A nanobody against 5-hydroxyisourate hydrolase

A glutamine on a loop of bacterial 5-hydroxyisourate hydrolase marks this site, with the starting nanobody's aromatic side chains gathered around it. The site also includes a leucine-lined patch and a polar corner of histidines and arginine. All structures and binding outcomes here are computed predictions, not measurements.

Target: MPKLTTHVLNQAEGIAGSGIHIVLEQLAADGSCHEIARSVTNADGRLDAPLLDDDQPGDYRLSFMVGEYFATRPCGKGMLMRIPVECSLEAEGHYHIPLLVTPWAYSVYRGS

Starting nanobody, numbered sequentially rather than by an antibody scheme: EVQLVESGGGLVQPGGSLRLSCAASGRTFRVLFMGWYRQAPGKGRELVAGIYVENDLTGYADSVKGRFTISRDNAKNTLYLQMNSLRPEDTAVYYCAFWKLVLLGGKDEVVLYWGQGTLVTVSS

Backbone model:
Amino acid sequence: MPKLTTHVLNQAEGIAGSGIHIVLEQLAADGSCHEIARSVTNADGRLDAPLLDDDQPGDYRLSFMVGEYFATRPCGKGMLMRIPVECSLEAEGHYHIPLLVTPWAYSVYRGS
Amino acid sequence: EVQLVESGGGLVQPGGSLRLSCAASGRTFRVLFMGWYRQAPGKGRELVAGIYVENDLTGYADSVKGRFTISRDNAKNTLYLQMNSLRPEDTAVYYCAFWKLVLLGGKDEVVLYWGQGTLVTVSS
């Protein structure tokens, strides 16, 4: 069963991205999607539990609500509001997907 | 561990130029992003310029676009910041930072390494 975790880093301020809302959706072959989890990053910019632990392999969309987050920050809000990351997860493995983000740019990659 | 040492700071008049250097040593592989940050008195650190290591794409804060240029040498152990047309508002401690993947507890994590900082003062 795949596990899905993340680590959000506020690259504009060089700190952990704490308090960022995250939504996970499962994508079906017919193009429909279903929300299966919500979470908020903790003080370290991480989640207290994996977003997927006992769920099926398949296609997912992990969305980060960065606009509302940066609106509360000294660096201020930019043009980015919601960052969706669509990923395909196989039957086994730990998928760690860090997000480095500023109000104007982001990078995402698989960490494991 | 990565060790970062900045140099090149100093006192300069408005309109002047400085070149900052950041010498990196230690385990410098798997670095994703290299950046220059600055911190003015009483403020938090802010990203001034950065390079994404994979594609050498550079980015700049609006306040320094056209005046500052970030670069690195081919050995990839030294990061530079060329600062031209300096203004009093550029006065800050400048920090070099490396964003690196590090294997922790069986998974890759992003770890941020900082230098000690170099002071830039722009004053007449």

The first trial evaluates L101Y in CDR3, and this binder is predicted to bind more weakly than the start. The leucine rests against target Y109, whereas the tyrosine variant cannot be placed reliably. A large ring may fit poorly there.

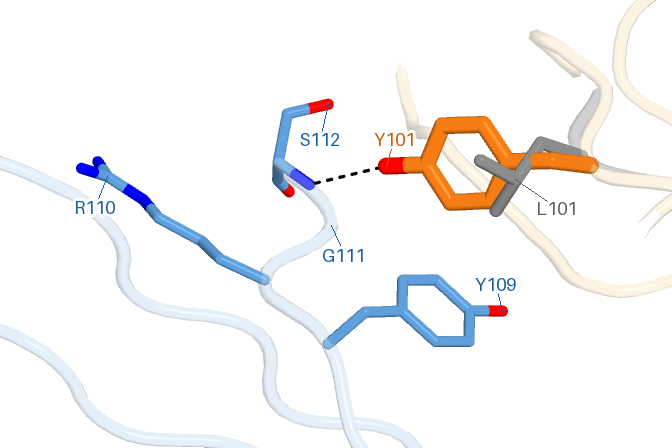
L101Y near target Y109, R110 and G111, with the old side chain gray, the new one orange and target residues blue. Each close-up shows one of several predicted models, with close polar atoms joined by dashes; the text counts only contacts that most of the models share.

On this prediction, F33E in CDR1 would make binding much weaker. The phenylalanine lies against target Q11, and with glutamate no dependable pose emerges. Trading a nonpolar cover for a charge is probably costly.

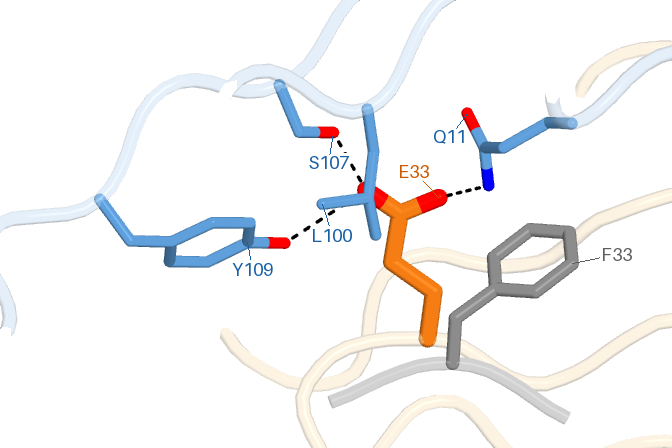
F33E with target Q11, L100, S107 and Y109.

There is reason to expect that K107T in CDR3 strengthens binding. The lysine touches target H94 and H96 but brings its positive charge close to target R46. Threonine keeps the H96 contact and presumably relieves that repulsion, although binder V110 loses touch with target P98. This design becomes the current lead.

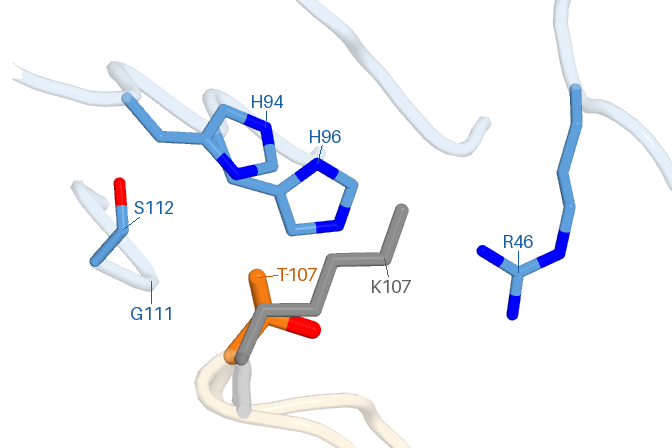
K107T with target R46, H94 and H96.

L32E in CDR1 is a large predicted loss for binding. The leucine only grazes target L100 and Y109, and the glutamate finds no lasting partner, while binder E109 stops packing against target H96. A carboxylate left unpaired at the interface may be the problem.

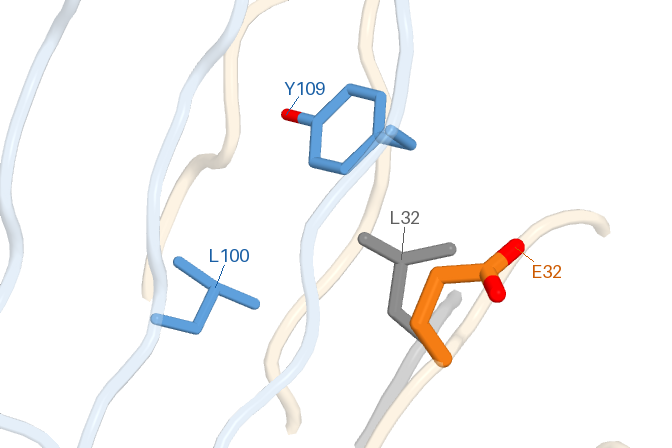
L32E with target L100 and Y109.

Following F33M/V110P, modelled affinity rises above that of the current lead. Methionine takes over the phenylalanine's contact with target Q11. In CDR3, proline keeps the valine's contacts with target L9 and L100 and exchanges target Y109 for P98, a plausible fit for a compact nonpolar ring. Binder L47 gains target W104, while binder Y52 loses a hydrogen bond to Q11 and binder W99 leaves target G14. Neither change can be credited alone, and both carry forward.

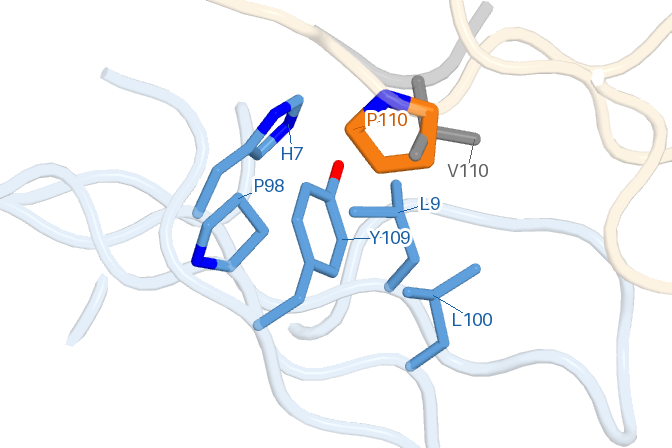
V110P with target L9, P98, L100 and Y109.

With E109Y in CDR3, the binder is predicted to bind far more weakly than the current lead. The glutamate hydrogen-bonds to target H7 and H96 and forms a salt bridge with target R46. Tyrosine is bulkier and uncharged, so it probably cannot sustain that network, and its placement is uncertain.

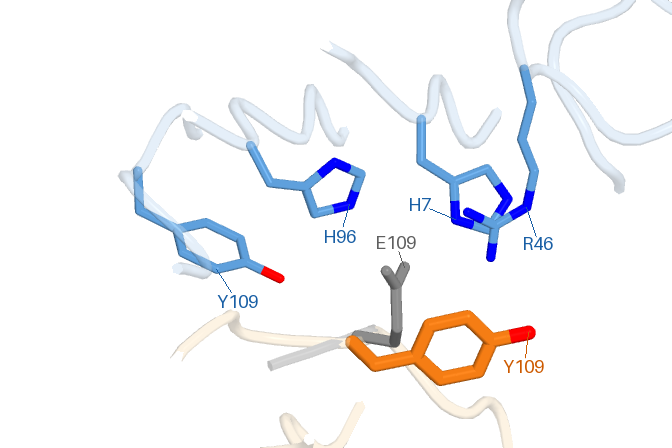
E109Y laid onto the earlier design's pose, with target H7, R46 and H96.

As computed, Y52M/G59R/W99L/T107Y would weaken binding greatly. In CDR2, M52 gives up target A105 and only brushes S107, while R59 makes little contact, like the glycine before it. In CDR3, L99 keeps target L9 and L100 but loses Q11, and Y107 adds a hydrogen bond to target H94 and contact with S112. Binder P110 also loses target L9. Lost packing may outweigh the additions, but no single change can be blamed.

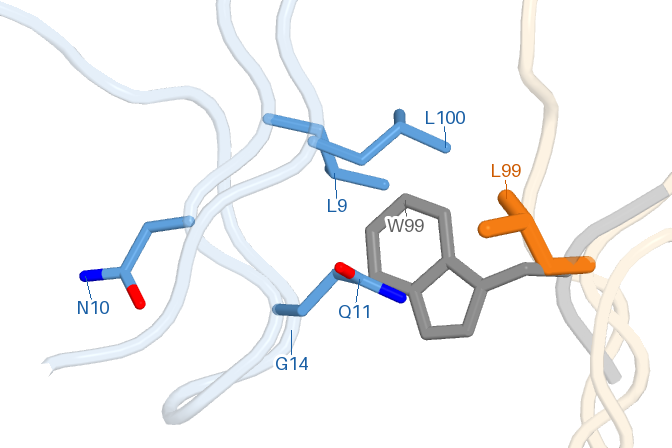
W99L with target L9, Q11, G14 and L100.

T107V/L112F, both in CDR3, is expected to make binding much weaker. Valine touches target H96 as threonine does, and phenylalanine sits on target G14 as leucine does. The contacts do not explain this result.

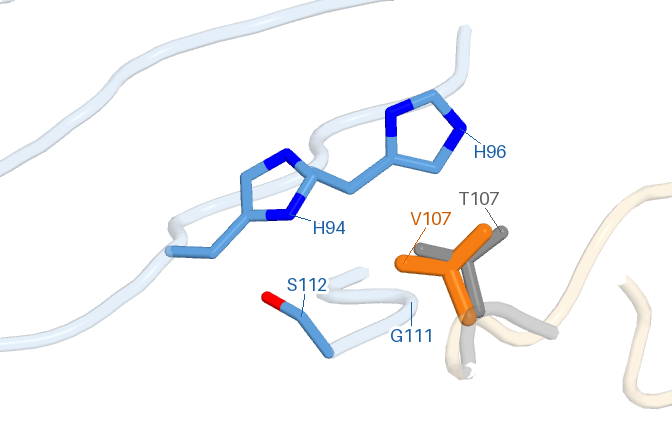
T107V with target H94, H96 and G111.

Y52H is a large computed loss. The tyrosine lies against target A105, whereas histidine hydrogen-bonds to target S107 instead. Binder L47 shifts from target W104 to Q11, and binder L32 gains target Y109. The new contacts apparently cannot replace the tyrosine's fit.

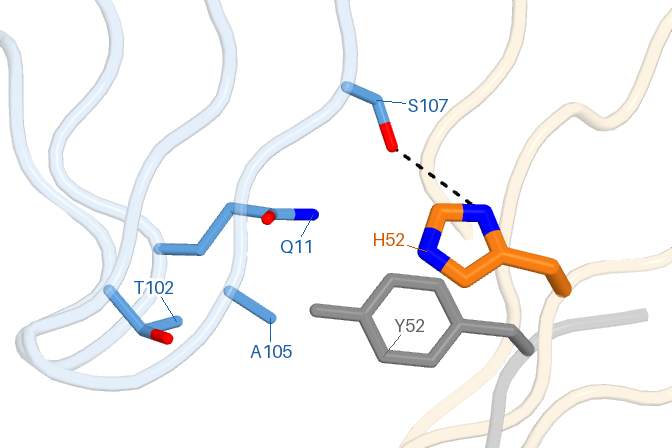
Y52H with target Q11, A105 and S107.

Predicted affinity falls sharply with Y52V. The contact with target A105 disappears and nothing replaces it, suggesting that valine is too short to span the gap.

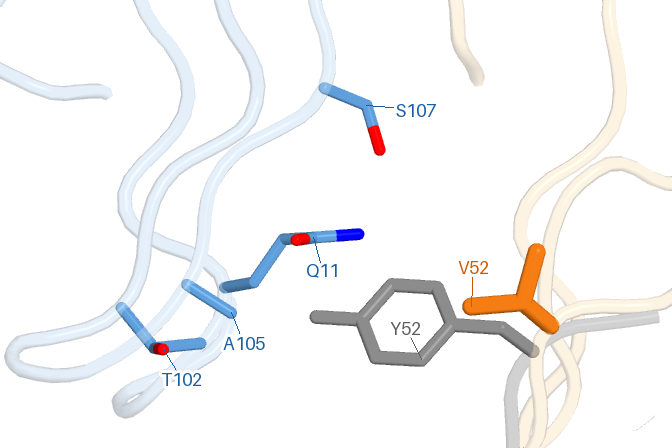
Y52V with target T102, A105 and S107.

The next trial evaluates P110F, which is modelled to bind far more weakly than the current lead. Proline nestles against target L9, P98 and L100, while the phenylalanine variant has no trustworthy pose. The patch is nonpolar but may lack room for so large a ring.

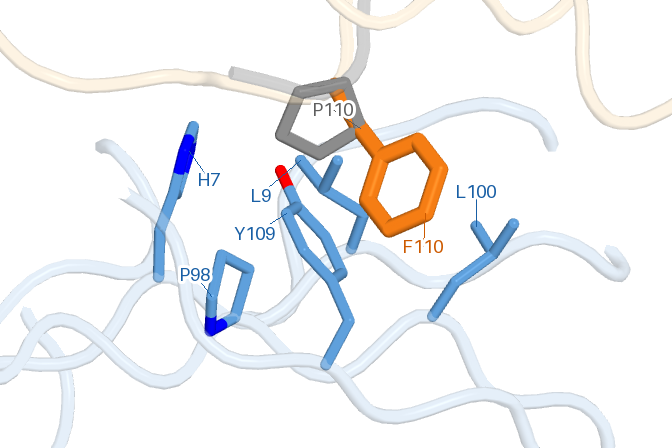
P110F with target L9, P98 and L100.

Tried again on the current lead, L32E would, on this prediction, make binding stronger. The leucine now packs against target L100. Glutamate keeps that contact, lies against target S107 and hydrogen-bonds to both S107 and Q11, and binder W99 regains target G14. Only F33M/V110P separates this trial from the earlier L32E, so that pair presumably lets the carboxylate reach its partners, perhaps by freeing Q11 from binder Y52. The change is kept.

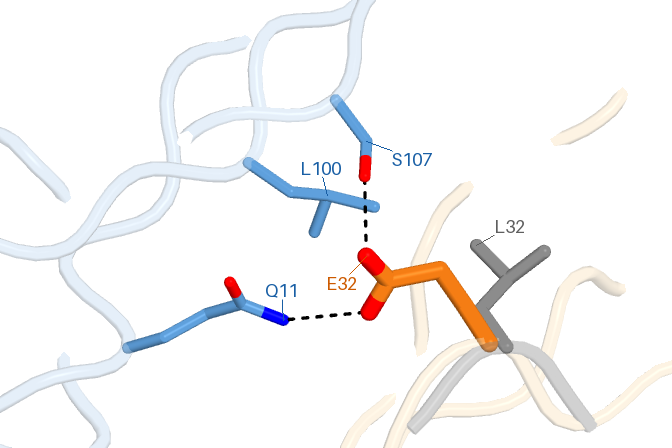
L32E with target Q11, L100 and S107.

There is reason to expect weaker binding from G59W/D108Q. Tryptophan packs against target W104, which glycine scarcely reaches. In CDR3, glutamine preserves the aspartate's backbone-mediated hydrogen bonds with target Y109 and G111. No contact is lost, so the cause is unclear.

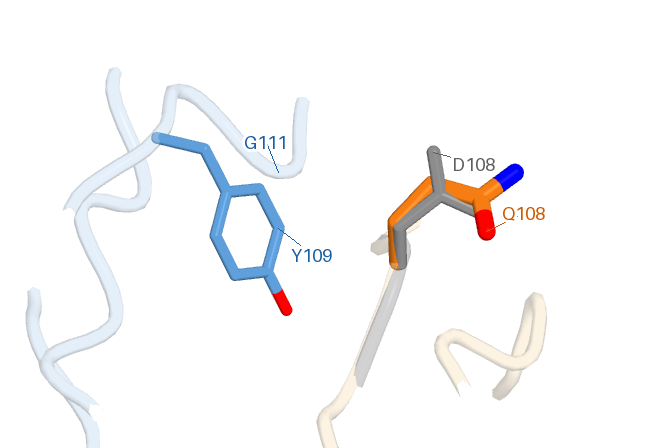
D108Q with target Y109 and G111.

Y52M alone is a large predicted loss. Methionine leaves target A105 and only skims S107, and binder E32 loses its hydrogen bonds to target Q11 and S107 along with its contact with L100. The tyrosine seems to support its neighbours as well as touching the target itself.

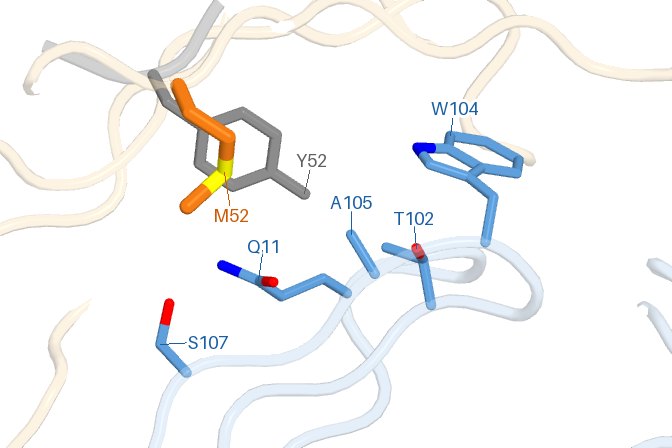
Y52M with target Q11, A105 and S107.

After T107N/D108G, computed affinity drops far below that of the current lead. Asparagine loses the threonine's contact with target H96. Glycine keeps the backbone hydrogen bond to target Y109 but loses the bond and packing with G111. Although binder E109 gains packing against target H7, this stretch of CDR3 probably loosens, through either change or both.

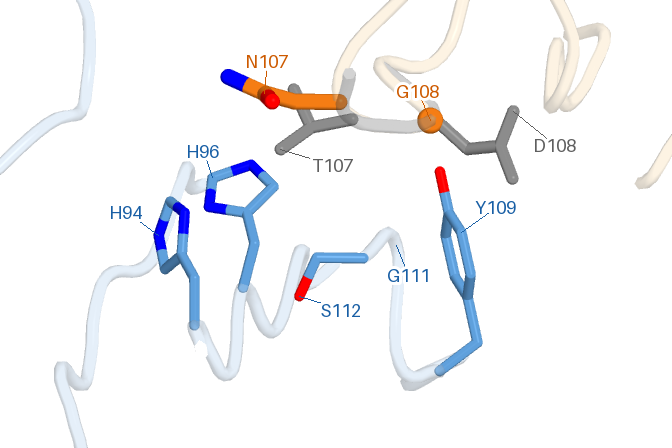
T107N/D108G with target H96, Y109 and G111.

With F29D/D56G/L101I/L104I, the binder is predicted to bind more strongly than the current lead. Binder positions 29 in CDR1, 56 in CDR2 and 104 in CDR3 make no persistent target contact before or after. I101 rests on target Y109 as the leucine does, and binder W99 loses target G14. These contacts do not account for the gain, and all four changes carry forward together.

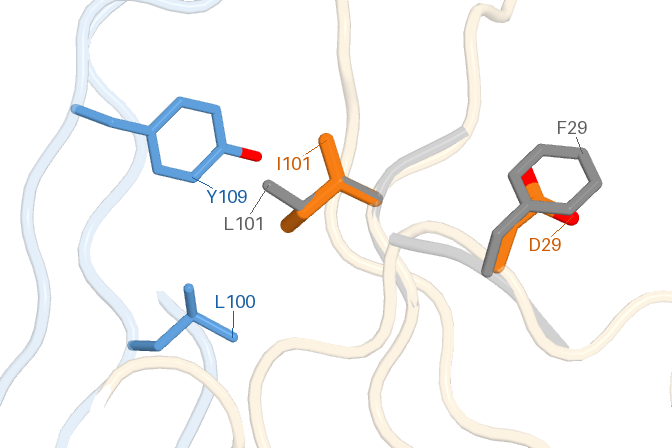
L101I and F29D with target L100 and Y109.

As modelled, Y52W/G106T/P110I/L112S would make binding much weaker. W52 keeps target A105 and adds W104, while binder position 106 stays at the margin near target G111. I110 trades target P98 for Y109, and the new serine gives up the leucine's contact with target G14. Binder W99 picks up G14 but loses target L100, binder I101 loses target Y109, and binder E32 no longer packs against target S107. The disturbance looks widespread, and the changes cannot be separated.

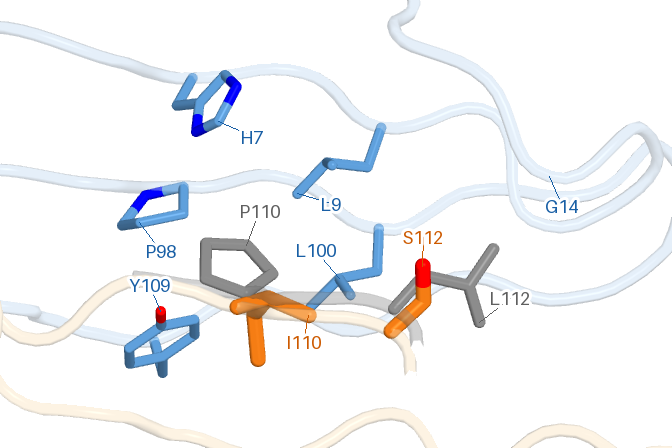
P110I/L112S with target L9, G14, P98 and L100.

The best design overall carries F29D/L32E/F33M/D56G/L101I/L104I/K107T/V110P. It has a confidently modelled interface and is predicted to bind far more strongly than the start.

Final nanobody: EVQLVESGGGLVQPGGSLRLSCAASGRTDRVEMMGWYRQAPGKGRELVAGIYVENGLTGYADSVKGRFTISRDNAKNTLYLQMNSLRPEDTAVYYCAFWKIVLIGGTDEPVLYWGQGTLVTVSS

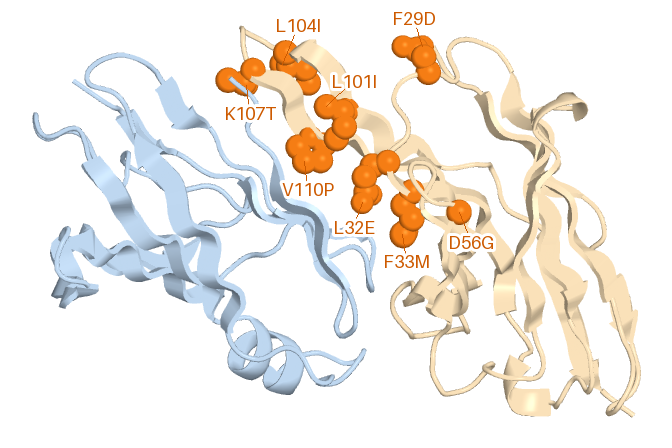
The whole final complex, with the target pale blue, the binder pale orange and side chains that differ from the start as orange spheres.

At the target's polar corner, the predictions favor a glutamate at binder position 109 to engage target H7, H96 and R46, with threonine rather than lysine nearby at 107. Binder D108 supplies backbone contacts with target Y109 and G111. Over target L9, P98 and L100, the favored arrangement is binder W99 and a compact P110, flanked by an aliphatic residue at binder position 101 against target Y109 and by binder L112 against target G14.

Around target Q11, the predictions favor a nonpolar side chain at binder position 33, tyrosine at 52 against target A105, and glutamate at 32 only where it can reach hydrogen-bond partners. The binder's framework residues Y37 and L47, never varied, hold the backbone of target Q11 and A12. The changes to avoid in the binder, as modelled, are glutamate at 33, smaller replacements for Y52, and aromatic rings at 101, 109 or 110.